The target is a helix-turn-helix transcriptional regulator from Capnocytophaga.

Target sequence: MGNLIQRATKKSEKILVKLRQLREEKRYNRETIAEFLNMDTSTYTRIENGQSHLRMDTFFAITEILGVSPISLFVEEEPYTFII

Starting nanobody, numbered sequentially along the chain: EVQLVESGGGVVQPGGSLRLSCAASGFTSDIYNMYWYRQAAGIERELIAAIASSGATLYVDSVKGRFTISRDNSENTMYLQMNSLRAEDTGLYYCARQDLSGSGFLYDFLSFLSWGQGTLVTVSS

Structure prediction before any mutation:
Amino acid sequence: MGNLIQRATKKSEKILVKLRQLREEKRYNRETIAEFLNMDTSTYTRIENGQSHLRMDTFFAITEILGVSPISLFVEEEPYTFII
Amino acid sequence: EVQLVESGGGVVQPGGSLRLSCAASGFTSDIYNMYWYRQAAGIERELIAAIASSGATLYVDSVKGRFTISRDNSENTMYLQMNSLRAEDTGLYYCARQDLSGSGFLYDFLSFLSWGQGTLVTVSS
């Protein structure tokens, strides 16, 4: 059984997967996103890959750039939850 | 205090073109991003195009290939060239400026956006 921090980390990793998927669906490259965030591409890449922390201000800026509601990123995939 | 004034809106037939301008004054920073937002009746304001201080651009899918954002730093003016206009492009168009001199929590990002009053674009159908 994971501890509280470990469970919270897994939820944040799911948000990063969704952000990456949205960026790819819109065909934005990481260089473009990083530029609007005033950061190096390598810094953005580490955030997107979970190798650096996603700050909340960075999260909200990314959702604005992607044109999505921040709330939509917190919804989990329901099918696996309902199989039990 | 940064002031933004949009102009160039009007009534146009489907397939027509308009060029919007956003003139800015009162800045204290040379490093900033500029944005165009659109608001249709009953809908939240949505980002449609952006230009970074470097000149890099970003467009939402619904305008990609039809709209071109540009900036003239010597005149402190941003433009949106809108071609092949459709009825669904009707709305109030706002420019926004983001000062990149600060960072912080959510309120820092939102509080660094300066907004214009909007210019109305109507595409008759």

Every structure and binding verdict here comes from a computed prediction, not a measurement.

## Step 1: Positions 52 and 109

Problem: How does Ala52Arg with Phe109Tyr look for binding?

Solution: Poor; predicted binding deteriorates, and the starting design remains the parent. There, CDR2's Ala52 rests against target Glu35 and Phe36, and CDR3's Phe109 against target Ala61 and Glu64. The variant cannot be placed reliably. Arginine may be too bulky, but either mutation could be responsible.

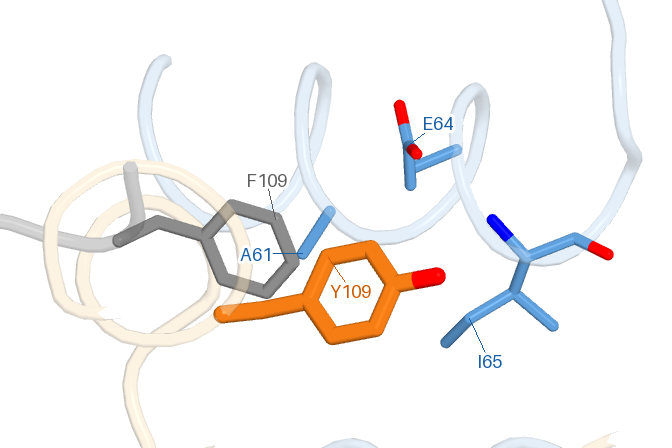
Phe109Tyr overlaid on the parent's pose, with the old side chain gray, the new one orange, and target Ala61, Glu64 and Ile65 blue. Each close-up shows one of several predicted models, with close polar atoms joined by dashes; the text goes by what most predictions agree on, which may be fewer bonds.

## Step 2: Positions 58 and 108

Problem: Does the variant with Leu58Ile and Asp108Gly hold the target more tightly?

Solution: Seemingly yes, in the model, and it becomes the parent. In CDR2, Ile58 keeps leucine's contacts with target Tyr28 and Phe36 but trades Thr32 for the more hydrophobic Ile65. CDR3 position 108 has no stable contact before or after. The binder shifts, and its Asp61 gains a salt bridge to target Lys26. Neither mutation can be credited alone.

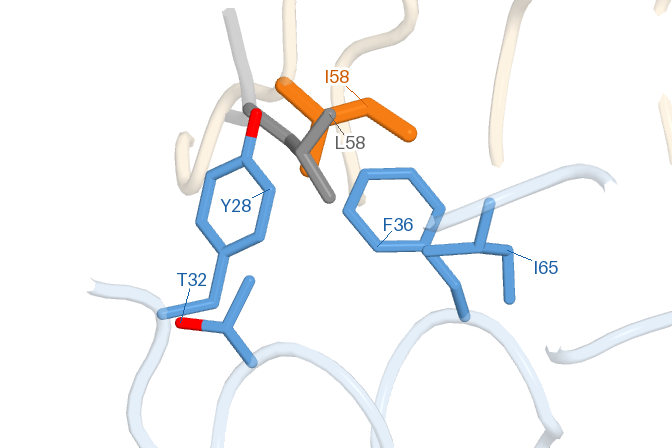
Leu58Ile among target Tyr28, Thr32, Phe36 and Ile65.

## Step 3: Position 50

Problem: If the binder carried Ala50Tyr, would its binding get stronger?

Solution: No, it is predicted to weaken sharply, so alanine stays. This CDR2 methyl group lies against target Phe36, and tyrosine leaves no convincing pose. There is probably no room for a ring.

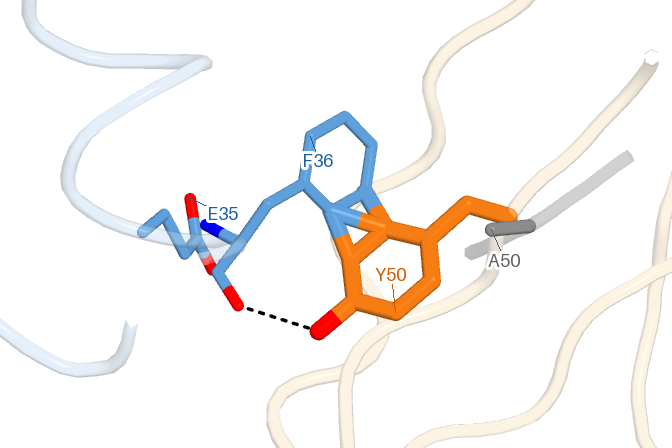
Ala50Tyr beside target Glu35 and Phe36.

## Step 4: Positions 35 and 105

Problem: Is Tyr35Trp with Phe105Pro a better, worse or equivalent binder?

Solution: Better, by prediction, and both carry forward. In CDR1, the larger Trp35 keeps tyrosine's contact with target Phe36 and also reaches Ile65. In CDR3, Pro105 gives up phenylalanine's contact with target Asp57, while binder Gln98 gains a hydrogen bond to the target's Phe36 backbone. Broader hydrophobic packing may help, though this step cannot separate the mutations.

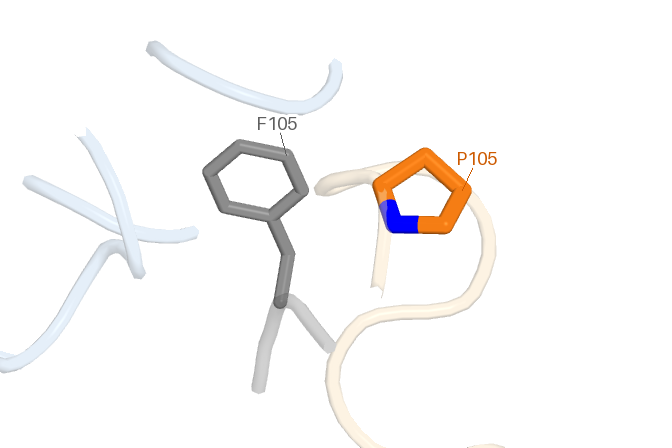
Phe105Pro, with the old binder overlaid on the new pose and no target residue close enough to draw.

## Step 5: Position 59

Problem: Does Tyr59Val help, hurt or make no difference?

Solution: It is neutral in the prediction and is not kept. Both residues hydrogen-bond to target Tyr28 through the CDR2 backbone, which may be why the side chain matters little.

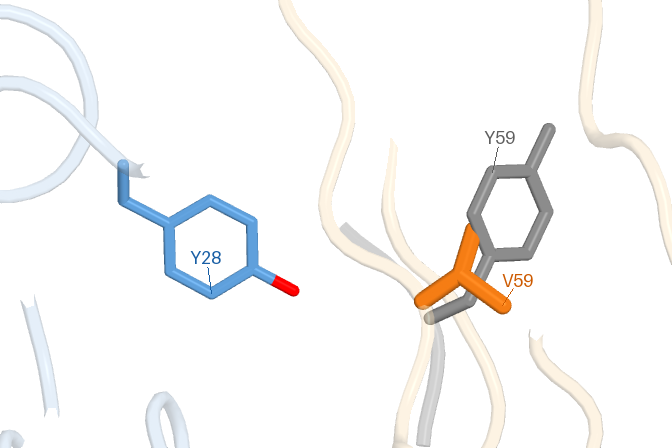
Tyr59Val next to target Tyr28.

## Step 6: Positions 52 and 58

Problem: Is Ala52Leu with Ile58Asp good or bad for binding?

Solution: Very bad, as modelled; the parent stands. No reliable pose emerges. Leucine may crowd target Glu35 and Phe36, where alanine fits, while aspartate would put a charge against target Tyr28, Phe36 and Ile65. Either CDR2 change could do the damage.

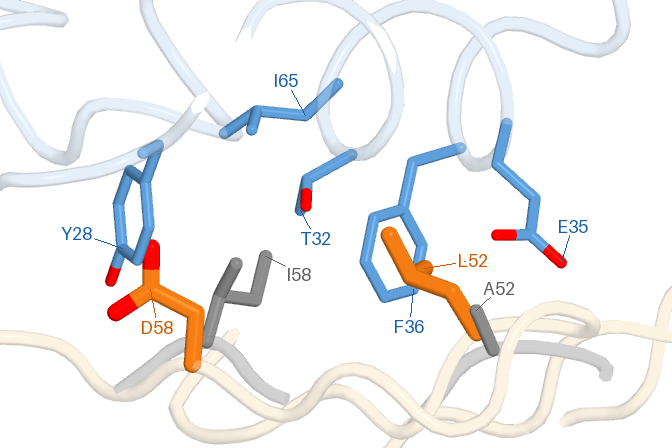
Ala52Leu and Ile58Asp overlaid on the parent's pose, with target Tyr28, Thr32, Glu35, Phe36 and Ile65.

## Step 7: Position 104

Problem: How does Gly104His look for binding?

Solution: Unremarkable, with predicted binding about the same, so glycine stays. Its CDR3 backbone hydrogen-bonds to target Asn38, which histidine only grazes. That bond appears dispensable.

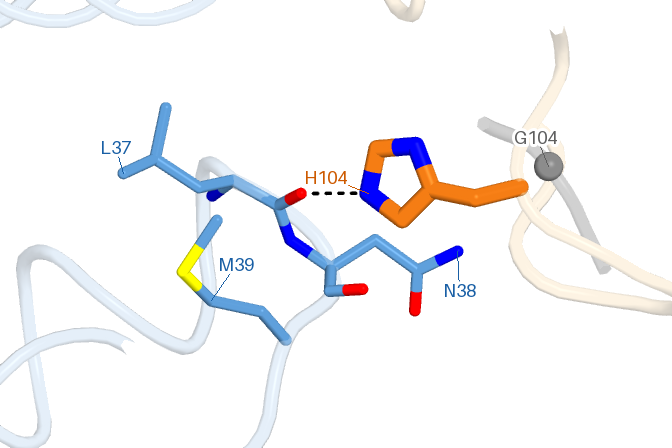
Gly104His near target Leu37, Asn38 and Met39.

## Step 8: Position 53

Problem: Does the Ser53Val variant hold on more tightly?

Solution: Seemingly yes; its computed grip improves, making it the parent. Serine only brushes target Glu35, whereas Val53 hydrogen-bonds to it through the CDR2 backbone. The backbone of binder Leu100 gains a bond to target Asn38, although Trp35 loses target Ile65. Valine's branched side chain may favor a useful loop shape.

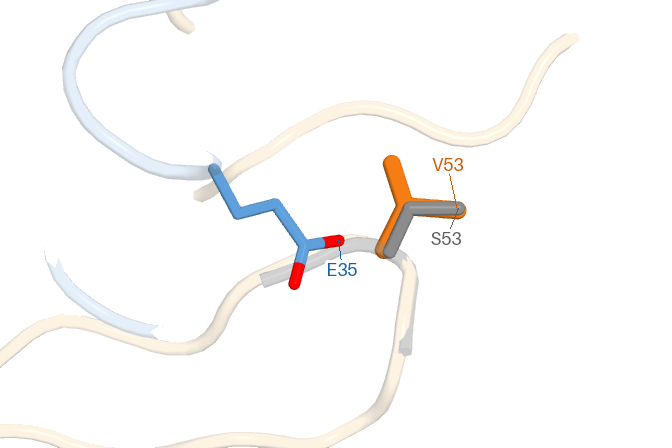
Ser53Val beside target Glu35.

## Step 9: Position 107

Problem: If the binder carried Tyr107Gly, would it bind more strongly?

Solution: No, binding is expected to stay about the same, and the parent is unchanged. This CDR3 tyrosine has no consistent target contact, and glycine merely skims target Asp57, so there seems little to lose.

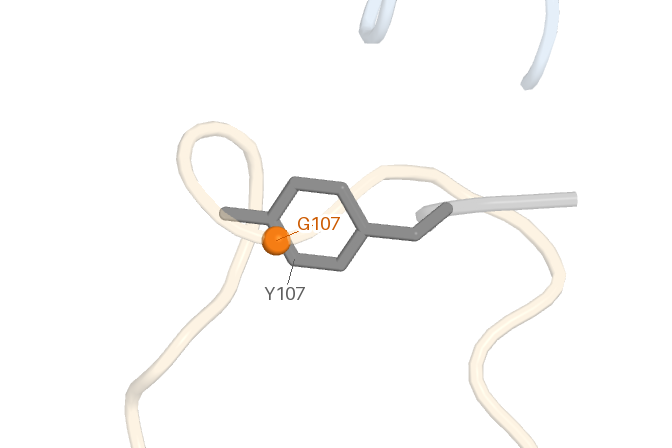
Tyr107Gly, with the old binder overlaid on the new pose and no target residue in drawing range.

## Step 10: Position 107 again

Problem: Does Tyr107Gln make a better, worse or equivalent binder?

Solution: Equivalent in the model, so tyrosine remains. Glutamine offers hydrogen-bonding groups but, like the ring it replaces, finds no lasting partner on the target.

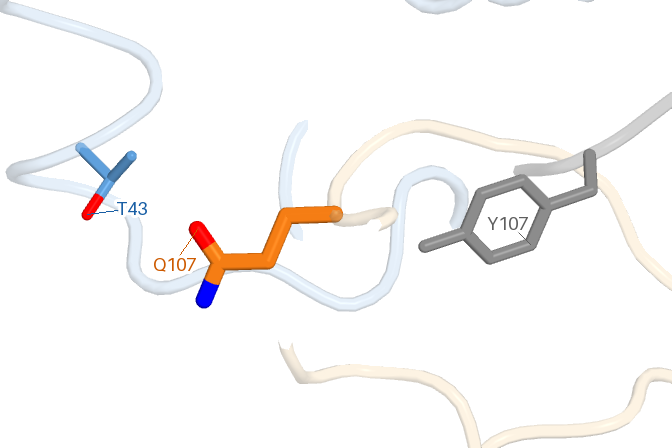
Tyr107Gln near target Thr43, with the old binder overlaid on the new pose.

## Step 11: Position 35

Problem: Is Trp35Tyr helpful, harmful or neutral?

Solution: It hurts predicted binding and is dropped. Tyrosine still meets target Phe36, but the pose moves: binder Gln98 loses its bond to that residue's backbone, and Leu100 lets go of target Asn38. This reversal isolates position 35 and suggests that the larger ring positions the binder for those CDR3 contacts.

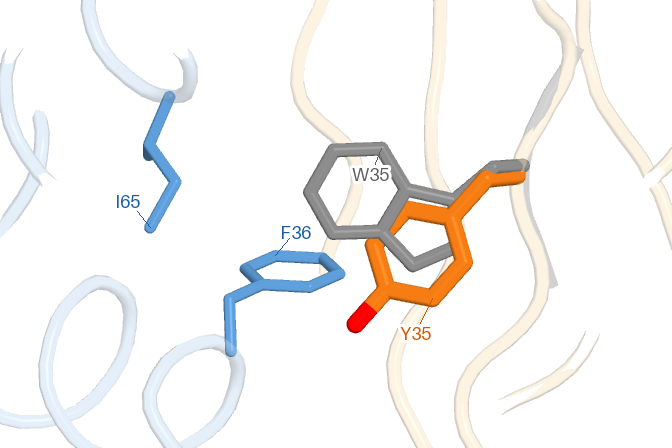
Trp35Tyr with target Phe36 and Ile65.

## Step 12: Positions 52 and 105

Problem: Good or bad for binding: Ala52Arg with Pro105Val?

Solution: Very bad, the prediction says, and neither is kept. The variant has no dependable pose. In the parent, Pro105 makes no regular contact while Ala52 sits against target Glu35 and Phe36, so crowding by arginine is the likelier, though unproven, cause.

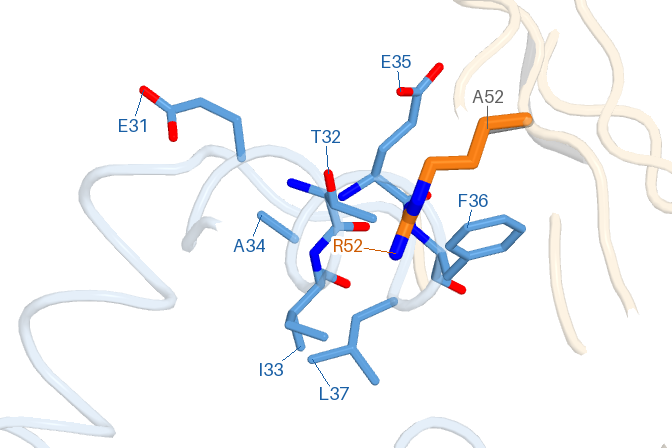
Ala52Arg overlaid on the parent's pose, beside target residues Glu31 through Leu37.

## Step 13: Position 54

Problem: How does Ser54Ala look for binding?

Solution: Very poor; modelled binding falls steeply, so serine stays. This CDR2 residue hydrogen-bonds to target Glu35 through both backbone and hydroxyl, and alanine keeps only the backbone bond. Binder Leu100 also loses its bond to target Asn38. New packing by binder Leu106 and Phe109 does not compensate, suggesting that the hydroxyl's pairing with the carboxylate matters.

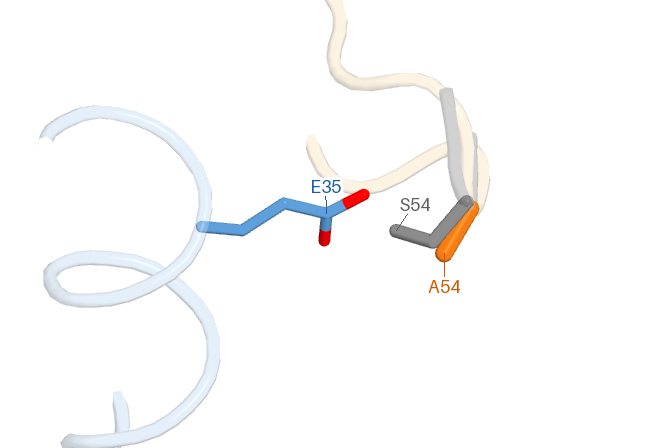
Ser54Ala next to target Glu35.

## Step 14: Positions 35 and 100

Problem: Does a variant with Trp35Glu and Leu100Glu hold on more tightly?

Solution: Seemingly not; its predicted grip loosens greatly, and it is discarded. Trp35 leans on target Phe36 and Leu100 engages target Asn38, but neither glutamate keeps a contact. Binder Val53 also loses its bond to target Glu35. Replacing hydrophobic groups with negative charges probably suits this partly acidic surface badly, though each mutation's share is unknown.

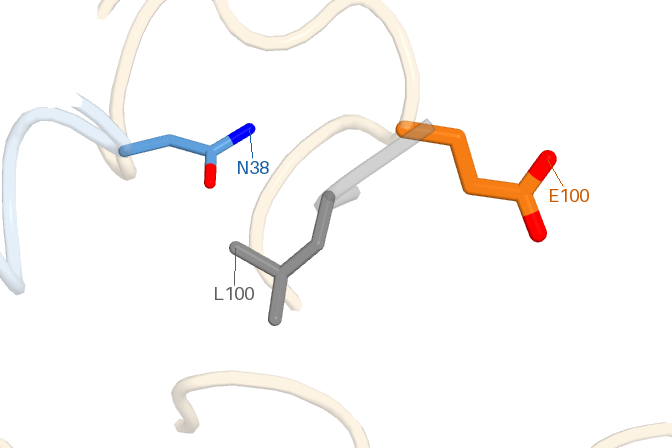
Leu100Glu beside target Asn38.

## Step 15: Position 51

Problem: Would Ile51Met strengthen binding?

Solution: No, computed binding is far weaker, and the parent stands. Either CDR2 side chain only grazes target Phe36, so local contacts do not explain it. Binder Asn33 and Val53 lose bonds to target Glu35, as does Leu100 to target Asn38, despite gains elsewhere. Isoleucine may support the loop from within.

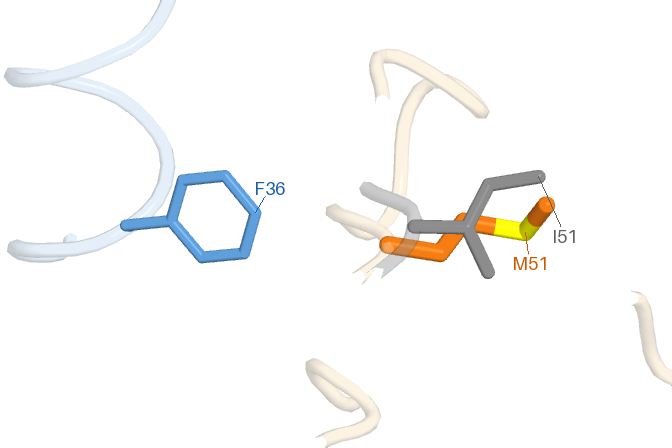
Ile51Met near target Phe36.

## Step 16: Position 109

Problem: Is Phe109Lys a better, worse or equivalent binder?

Solution: A better binder by prediction, and the new parent. Phenylalanine by now hardly reaches target Glu64, whereas lysine lies against target Asp57. Opposite charges may help, although no salt bridge appears. Next door in CDR3, the Gly108 backbone gains hydrogen bonds to the target's Leu37 backbone and to Thr58.

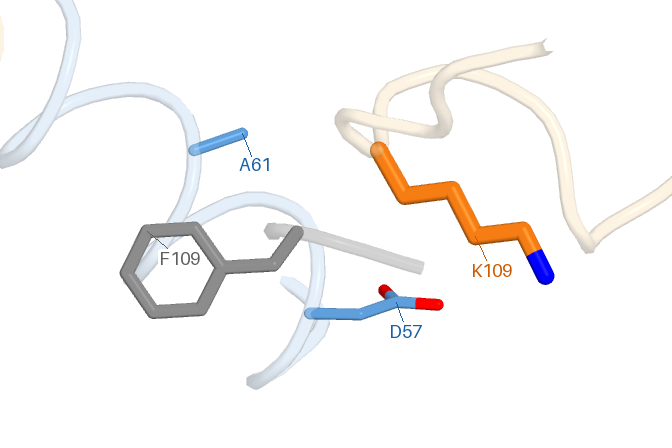
Phe109Lys with target Asp57 and Ala61, the old binder overlaid on the new pose.

## Step 17: Position 106

Problem: Does Leu106Arg help, hurt or leave binding alone?

Solution: It is predicted to be neutral and is not adopted. This CDR3 position swaps a glancing contact with target Arg55 for one with Thr43. Binder Tyr107 gains packing against target Arg55 while Gly108 loses its bond to target Leu37, changes that may cancel.

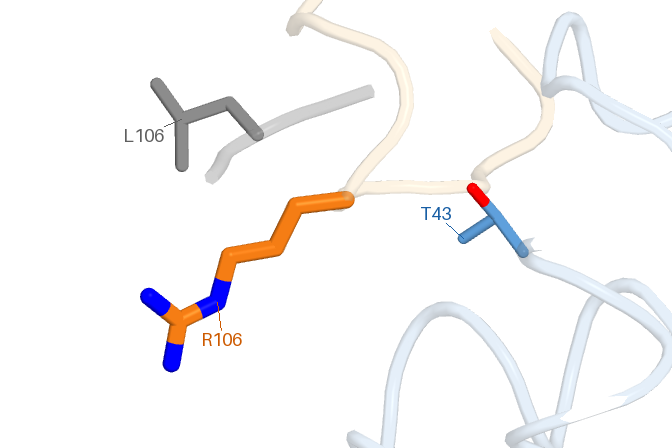
Leu106Arg near target Thr43, with the old binder overlaid on the new pose.

## Step 18: Position 105

Problem: Is Pro105Trp good or bad for binding?

Solution: Bad in the model, so proline stays. In this parent its backbone hydrogen-bonds to target Arg55. Tryptophan instead settles against target Leu37, Ala61 and Ile65, but binder Gly108 loses its hydrogen bonds and framework Tyr37 its packing against target Glu64. The new hydrophobic contacts apparently cost more than they return.

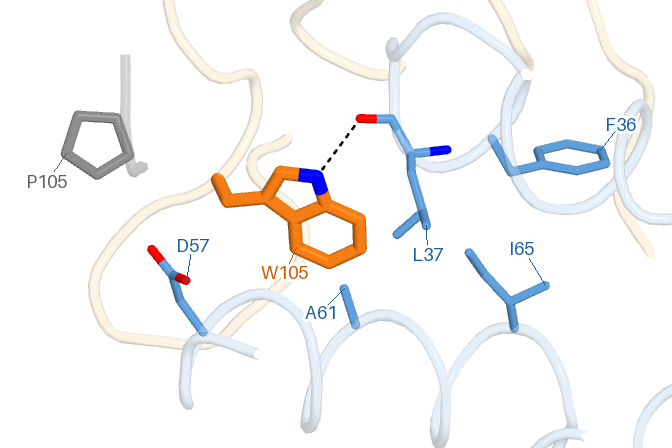
Pro105Trp with target Phe36, Leu37, Asp57, Ala61 and Ile65, the old binder overlaid on the new pose.

## Step 19: Positions 52 and 59

Problem: How does Ala52Val with Tyr59Phe look for binding?

Solution: Very poor; predicted binding drops sharply, and the pair is rejected. No trustworthy pose is found. Position 59 bonds to target Tyr28 through its backbone and tolerates valine in step 5, so suspicion falls on Val52 crowding target Glu35 and Phe36.

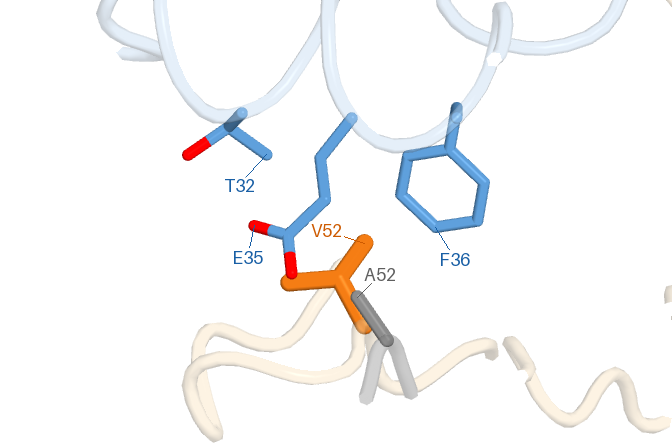
Ala52Val beside target Thr32, Glu35 and Phe36.

## What the target wants

The best design comes from step 16 and carries Tyr35Trp, Ser53Val, Leu58Ile, Phe105Pro, Asp108Gly and Phe109Lys. It is predicted to bind far better than the start, with moderate confidence in its interface.

Final sequence: EVQLVESGGGVVQPGGSLRLSCAASGFTSDIYNMWWYRQAAGIERELIAAIAVSGATIYVDSVKGRFTISRDNSENTMYLQMNSLRAEDTGLYYCARQDLSGSGPLYGKLSFLSWGQGTLVTVSS

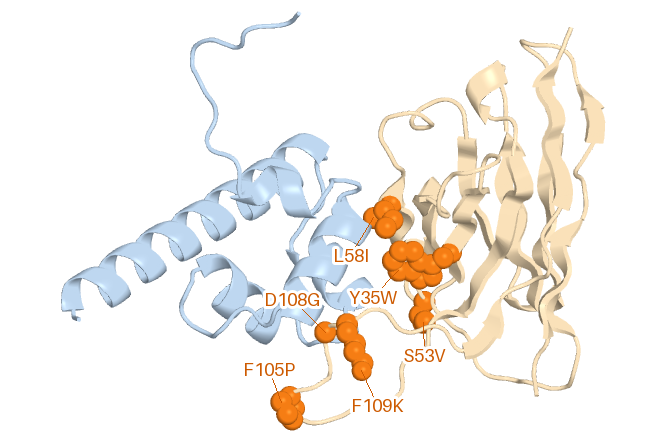
The final complex, with the target pale blue, the binder pale orange and the mutated side chains as orange spheres.

The predictions favor a close hydrophobic fit around target Phe36: a large tryptophan at binder position 35, small alanines at 50 and 52, and a nonpolar residue such as isoleucine at 58. Nearby, they favor the Ser54 hydroxyl for target Glu35, along with Ile51 and Val53, which may shape CDR2.

In CDR3, they favor lysine at 109 beside target Asp57, and a loop that lets Gln98, Leu100 and Gly108 hydrogen-bond to the target's Phe36 to Asn38 stretch. Binder positions 59, 104, 106 and 107 tolerate the single mutations tried, without gain.

The predictions argue against bulk at binder position 50, tryptophan at 105, and probably acidic residues at 35, 58 and 100. Every variant that enlarges Ala52 also fares worse, though always alongside another mutation. Extra packing that displaces existing hydrogen bonds looks like a poor trade on this target.